# Mutations in a minibinder against HutD

The target is the HutD protein from Bacillota, or possibly one domain of it.

Target sequence: MIQYNSYSGTILSIEDILLDSRDTLGCSKLFTIEDNEKNIINFLVTPSTYFIDNTLAQEGDFVTGFYDRNAPVPLIYPPQFRALIMAVNLGDINITVDFFNRNLISSNGMLRLNIAPTTLIVLENGQYFYQNPENHNLIVLYGPTTRSIPAITTPYRIIVLCNQN

Starting binder sequence: RPRRFPQFIWSYDGDDLLVVVVVTVRGRVIDEFDFEFNLEDGDRAVADAGKARLEFERISDDEATLRFTDEDDPEEIEITIPLPR

Modelled complex:
């Protein structure tokens, strides 16, 4: 099961991959991201990177990228992470990517989902998911939460990740 | 005015630290600088590669700084890297 870390910031550049000059199609891109503390990181964006809503990205966009917490990190600076999921320009919408147990509580215990008839539940391919989303890795898009621990939210949308672990 | 993006790639070969700095503009490599340090030669070292300089400074058993300067870029770039052991 993938454990996700995230990083958010403003795109400074989108470039072809420098270290493999044989990539002439641009199927892999390097996103250089600057956070509000001026730290710089790179996201490696590949054909397998899932862009929420298939959104196009450009310099100046604010993004949140998600990567495998346990993936090996190359000896390179700026730090480089393989992007598994990318959200572009969410504005005030909050996003969590995590495992949610049978009680719809995130792995760190900080977020609980209250599913309402208004909650859209889909798969990564954009099609409806008619099963119970508990015990899955989920992308959760939400607004208000309670001030409790866990914080409780009625999410706008849940995207069920199809990974098996 | 195209933005320059230096990347540092390093590796360890025995007691040697090998550092490659690759500078790109618009996804194309415009410069590449190779530096080598011996980790047993002391806590501070300087290497030159043409118009570029890389300064090594061990800050602990586990970490060092690299400071990169290039005659074509007014800003010094400093990074922290792990060390083996």
């Amino acid at each position: 099961m993938i454990q996700y870390n995230s990083y958010s910031g403003t795109i400074l550049s989108i470039e072809d991959i420098l270290l493999d000059s044989r990539d002439t199609l641009g199927c892999s891109k390097l996103f250089t991201i600057e956070d509000n503390e001026k730290n710089i990181i790179n996201f490696l964006v590949t054909p397998s990177t899932y862009f929420i809503d298939n959104t196009l990205a450009q310099e100046g966009d604010f993004v949140t990228g998600f990567y495998d917490r346990n993936a090996p990190v190359p000896l390179i600076y700026p730090p480089q992470f393989r992007a598994l999921i990318m959200a572009v320009n969410l504005g005030d919408i909050n996003i969590t990517v995590d495992f949610f147990n049978r009680n719809l509580i995130s792995s760190n215990g900080m977020l609980r989902l209250n599913i309402a008839p208004t909650t859209l539940i889909v798969l990564e391919n954009g099609q409806y998911f008619y099963q119970n989303p508990e015990n899955h890795n989920l992308i959760v898009l939400y607004g208000p939460t309670t001030r409790s621990i866990p914080a409780i939210t009625t999410p706008y949308r849940i995207i069920v990740l199809c990974n098996q672990n | 005015r195209p933005r320059r993006f230096p990347q540092f790639i390093w590796s360890y070969d025995g007691d040697d630290l090998l550092v490659v700095v690759v500078v790109t503009v618009r996804g194309r490599v415009i410069d590449e600088f190779d530096f080598e340090f011996n980790l047993e030669d002391g806590d501070r070292a300087v290497a030159d590669a043409g118009k570029a300089r890389l300064e090594f400074e061990r800050i602990s058993d586990d970490e060092a700084t690299l400071r990169f300067t290039d005659e074509d870029d007014p800003e010094e770039i400093e990074i922290t890297i792990p060390l083996p052991r």

All structures and changes in binding described here are computed predictions, not measurements.

## P6Y

Binder Pro6, in the first strand, only grazes target Tyr77 and Pro78. In predicted binding, P6Y roughly matches the starting design, which remains the baseline. The tyrosine is just as peripheral, so its ring apparently finds little to engage.

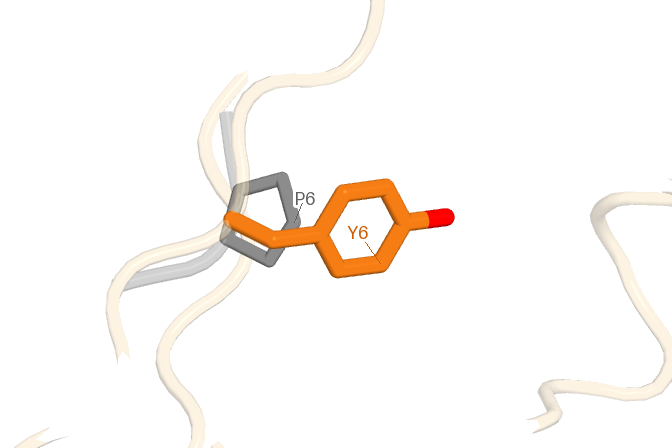
P6Y, with the old side chain gray and the new one orange; target residues, blue in close-ups, are too distant to be drawn here. Here and below, any dashes link polar atoms that lie close in one sampled model; a bond that most other predictions lack is treated as absent in the text.

## F5P, V20T and E40D

Binder Phe5 rests against target Ser13 and Thr32, while binder Val20 and Glu40 make no lasting target contact. Once these mutations are made, the predicted interaction is about the same, and the baseline stays. Pro5 lies against target Pro78, and binder Arg4 gains a salt bridge to target Glu15 and packing against target Thr32, which may offset the lost ring.

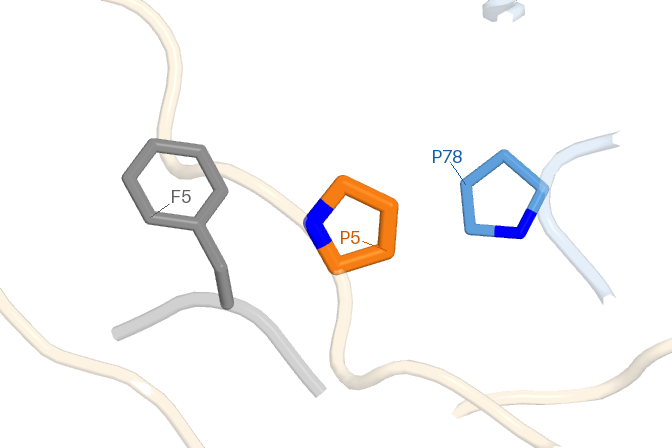
F5P beside target Pro78, with the old binder laid onto the new pose.

## W10F, R26L and I79V

Binder Trp10 forms a backbone hydrogen bond with target Leu75 and covers target Leu75, Ile76 and Tyr77. Binder Arg26 brushes target Glu15, and binder Ile79 meets target Tyr77. The predicted effect of this set is strongly unfavorable, and it is dropped. The variant cannot be placed reliably on the target. Smaller side chains at 10 and 79 may remove hydrophobic packing, but no single mutation can be blamed.

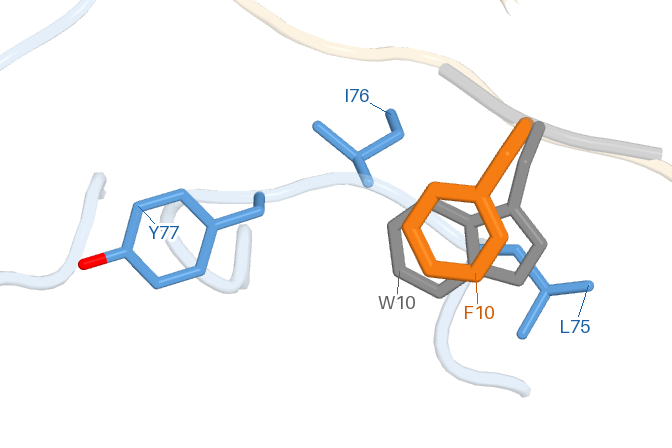
W10F with target Leu75, Ile76 and Tyr77.

## Q7L, W10F and T24Q

Binder Gln7 lightly contacts a patch including target Ile76, Tyr77 and Pro78. Binder Trp10 covers target Leu75 to Tyr77, and binder Thr24 leans on target Leu18. The variant is predicted to underperform the baseline and is discarded. No dependable binding geometry emerges. W10F is shared with the previous variant, which makes it a suspect without isolating it.

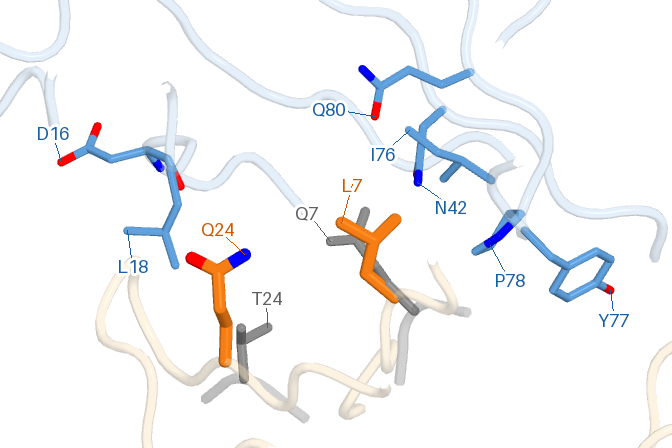
Q7L and T24Q with target Asp16, Leu18, Asn42, Ile76, Tyr77, Pro78 and Gln80.

## F8E

Binder Phe8 pairs its backbone with that of target Tyr77 and also packs against that residue. With F8E, the modelled interaction is severely undermined, so Phe8 stays. The variant has no well-defined placement. Glutamate probably sacrifices aromatic packing and puts a charge where shedding water is costly.

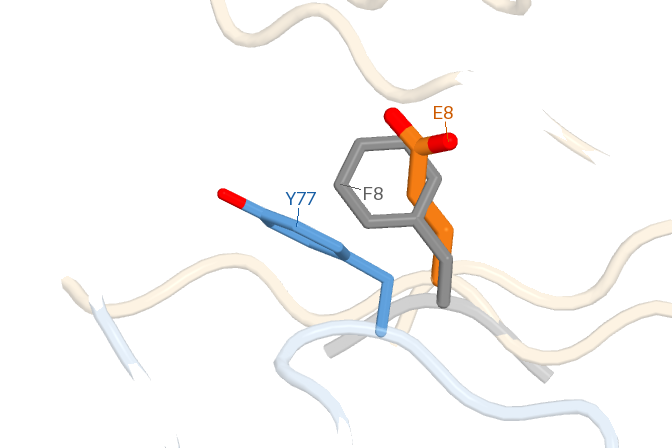
F8E beside target Tyr77, with the variant laid onto the earlier design's pose.

## I9Q, T24K and D48E

Binder Ile9 sits against target Ile76, and binder Thr24, in the second strand, against target Leu18. Binder Asp48 has no stable target contact. The prediction for this set is favorable, and it becomes the baseline. Lys24 lies along target Glu15 and forms a salt bridge with it, whereas Gln9 only skims target Leu75 and Ile76 and Glu48 remains uninvolved. Binder Phe5 loses its packing against target Ser13. The new charge pair is the likeliest source of the gain, although it is not tested alone.

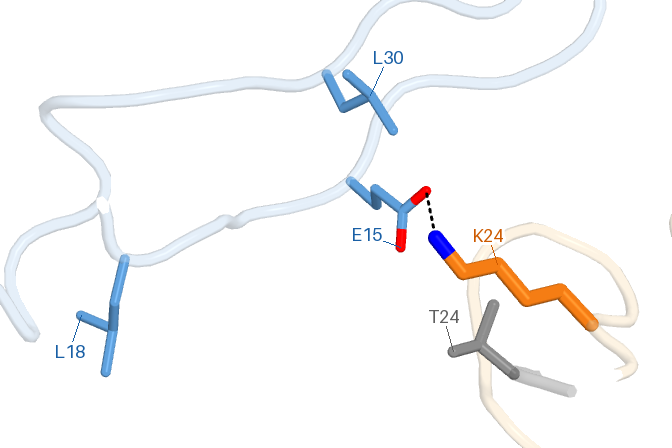
T24K with target Glu15, Leu18 and Leu30.

## F5L

Binder Phe5 now rests on target Leu12. F5L outperforms the baseline in predicted binding and is carried forward. Leu5 makes only glancing contact with target Leu12 and Thr32, so the contacts do not explain the gain.

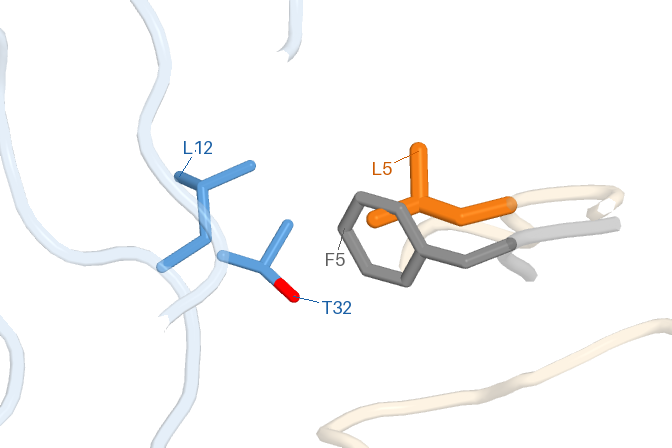
F5L with target Leu12 and Thr32.

## Q7F, K24T and E71D

Binder Gln7 nestles against target Ile76 and Pro78, binder Lys24 pairs with target Glu15, and binder Glu71 lies in a loop outside the interface. Once the set is introduced, predicted binding is greatly weakened, and the baseline stands. Phe7 packs against target Pro78 but not Ile76, Thr24 scarcely reaches target Glu15, and Asp71 stays out of contact. Losing the salt bridge is a plausible cause, perhaps compounded by Q7F.

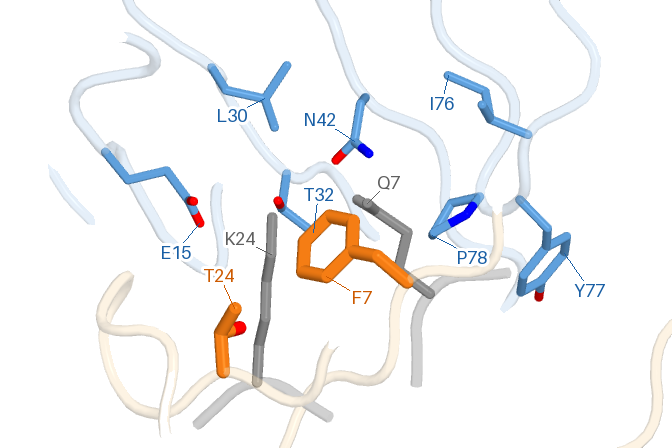
Q7F and K24T with target Glu15, Leu30, Thr32, Asn42, Ile76, Tyr77 and Pro78.

## E40K

Binder Glu40 is a loop residue with no persistent target contact. The computed effect of E40K is neutral, and it is not kept. Lys40 also stays clear of the target, which probably explains why reversing the charge matters little.

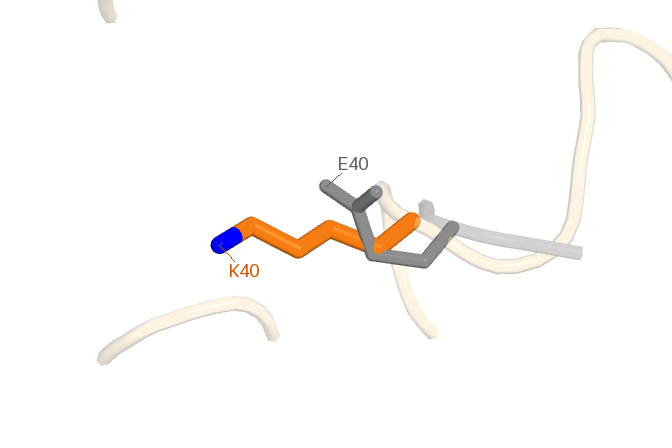
E40K, with no target residue near enough to be drawn.

## P6Y, R26K and D70M

Binder Pro6 grazes target Tyr77 and Pro78, binder Arg26 now forms a salt bridge with target Glu59, and binder Asp70 is off the interface. This variant is predicted to outperform the baseline and replaces it. Tyr6 remains peripheral, Lys26 trades the salt bridge for a light touch on target Ser13, and Met70 makes no lasting contact. Binder Gln7 also stops packing against target Pro78. These contacts do not account for the improvement, and P6Y alone was neutral in the starting design.

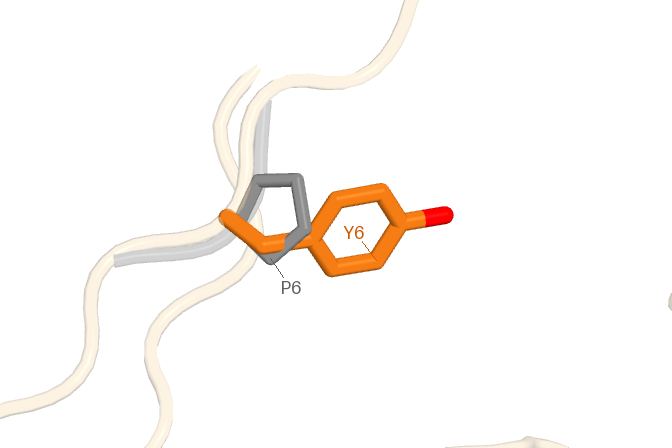
P6Y, with no target residue close enough to appear.

## L5M, W10L and K26P

Binder Leu5 brushes target Leu12 and Thr32, binder Trp10 covers target Leu75 and Ile76, and binder Lys26 skims target Ser13. With these mutations, the predicted interaction is much weaker, and none is retained. Leu10 keeps the backbone bond and packing with target Leu75 but loses Ile76. Met5 stays marginal, and Pro26 has no stable contact. Packing is also lost between binder Gln9 and target Ile76, which meet in the current baseline, and between binder Lys24 and target Glu15. Leucine may be too small to replace the indole, though the other mutations could contribute.

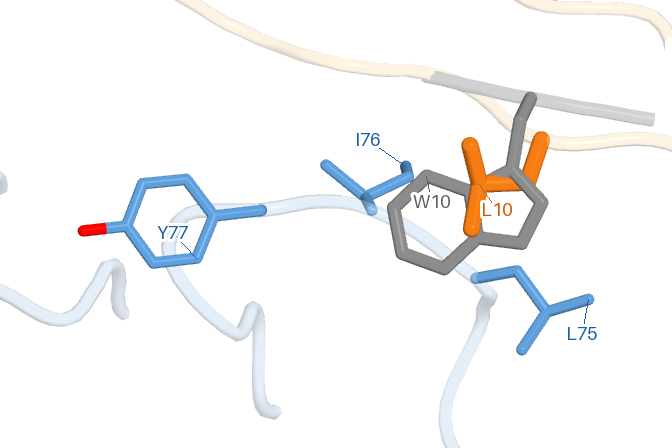
W10L with target Leu75, Ile76 and Tyr77.

## R3T

Binder Arg3, in the N-terminal loop, forms a salt bridge with target Glu34. The prediction for R3T is unfavorable, so arginine stays. Thr3 no longer engages the target, and new packing of binder Leu5 against target Thr32 apparently fails to make up for the lost charge pair.

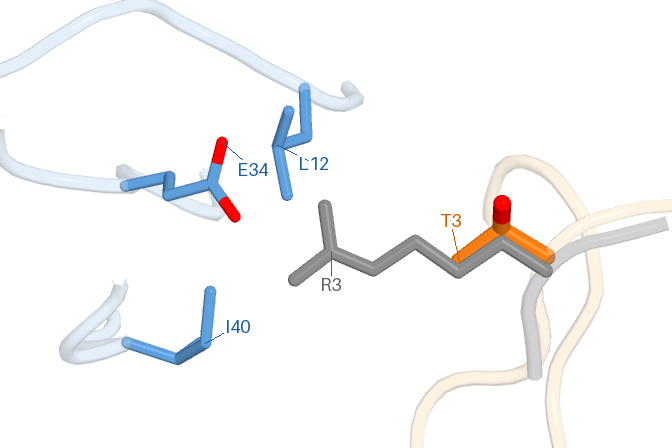
R3T with target Leu12, Glu34 and Ile40.

## K24R

Binder Lys24 both packs against target Glu15 and pairs with its charge. K24R falls far below the baseline in predicted binding and is rejected. Arg24 keeps the salt bridge but loses the packing, while binder Leu5 settles against target Leu12. Positive charge alone therefore seems insufficient, and lysine's slimmer tip may fit better than a broad guanidinium group.

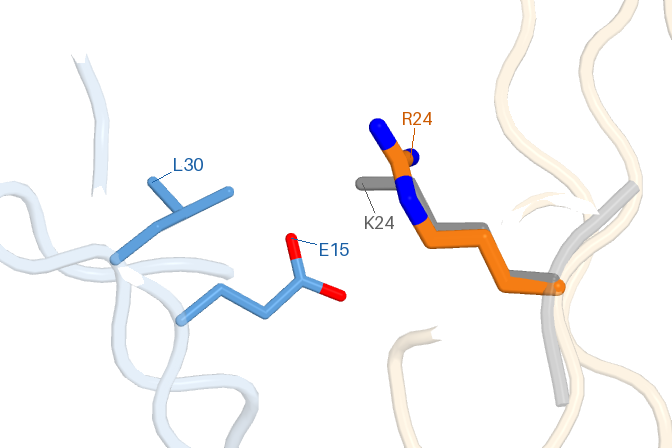
K24R with target Glu15 and Leu30.

## W10R, I79M and P82I

Binder Trp10 covers target Leu75 and Ile76. In the binder's seventh strand, Ile79 meets target Tyr77 and Pro82 grazes target Leu75. Once these mutations are made, modelled binding is sharply reduced, and the baseline is unchanged. The binder docks differently: Arg10 and Met79 lie against target Leu75, the backbone bond at position 10 is gone, and Ile82 is out of contact. A charge on this hydrophobic stretch may disrupt the pairing, but W10R is not isolated.

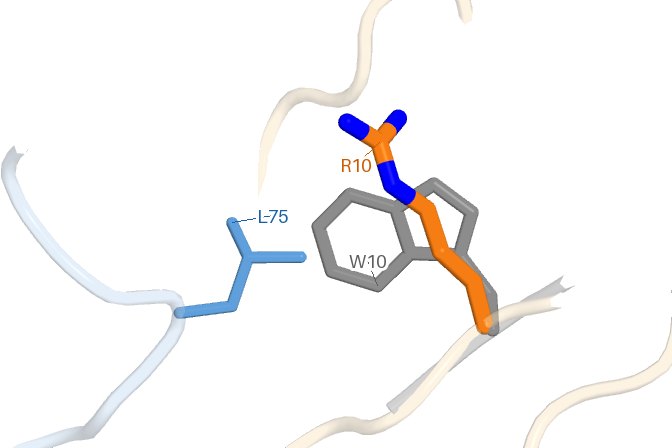
W10R beside target Leu75, with the old binder laid onto the new pose.

## Q7F, F8M and W10V

Binder Gln7 rests on target Ile76, binder Phe8 on target Tyr77, and binder Trp10 on target Leu75 and Ile76. The predicted effect is strongly unfavorable, and the set is dropped. Met8 and Val10 keep their backbone hydrogen bonds but lose their packing, and Phe7 shifts to target Pro78. Binder Leu5, Ile77 and Pro82 gain packing against target Leu12, Tyr77 and Leu75, respectively. Neither these contacts nor backbone pairing appears to replace the original side chains.

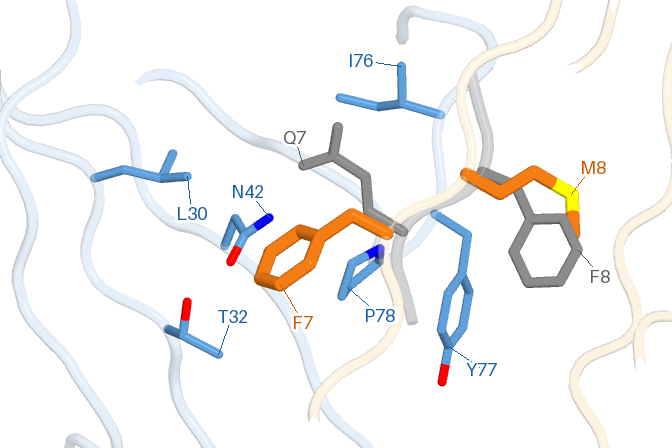
Q7F and F8M with target Leu30, Thr32, Asn42, Ile76, Tyr77 and Pro78.

## The final design and what the target favors

The best design carries F5L, P6Y, I9Q, T24K, R26K, D48E and D70M. Its predicted binding is far better than that of the starting design, and its interface is modelled with confidence.

Final binder sequence: RPRRLYQFQWSYDGDDLLVVVVVKVKGRVIDEFDFEFNLEDGDRAVAEAGKARLEFERISDDEATLRFTMEDDPEEIEITIPLPR

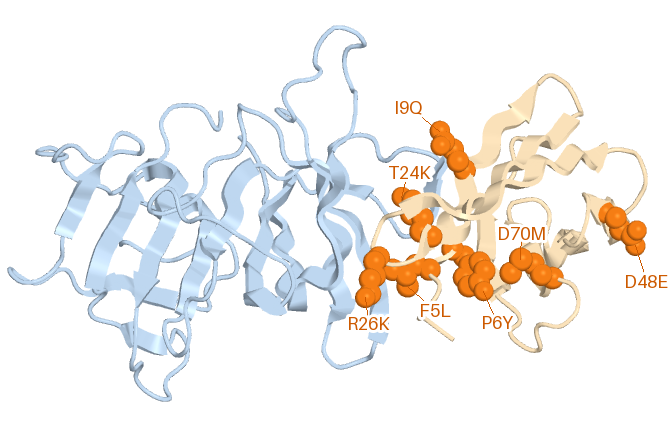
The whole final complex, with the target pale blue, the binder pale orange and side chains that differ from the start as orange spheres.

The predictions favor a binder strand that pairs with the backbone of target Leu75 and Tyr77 and covers that stretch with large aromatic side chains, Phe8 and Trp10. Around them, binder Gln7 and Gln9 meet target Ile76, binder Tyr12 meets target Leu75, and binder Ile79 meets target Tyr77. They also favor positive partners for the target's acidic residues: binder Arg3 for Glu34 and, specifically, lysine at binder position 24 for Glu15. Binder positions 5, 6 and 40 are more tolerant.

The predictions disfavor glutamate at binder position 8, threonine at 3 and arginine at 24. Every variant that replaces Trp10 or puts a hydrophobic residue in place of Gln7 is also predicted to bind worse, although those mutations always come with others.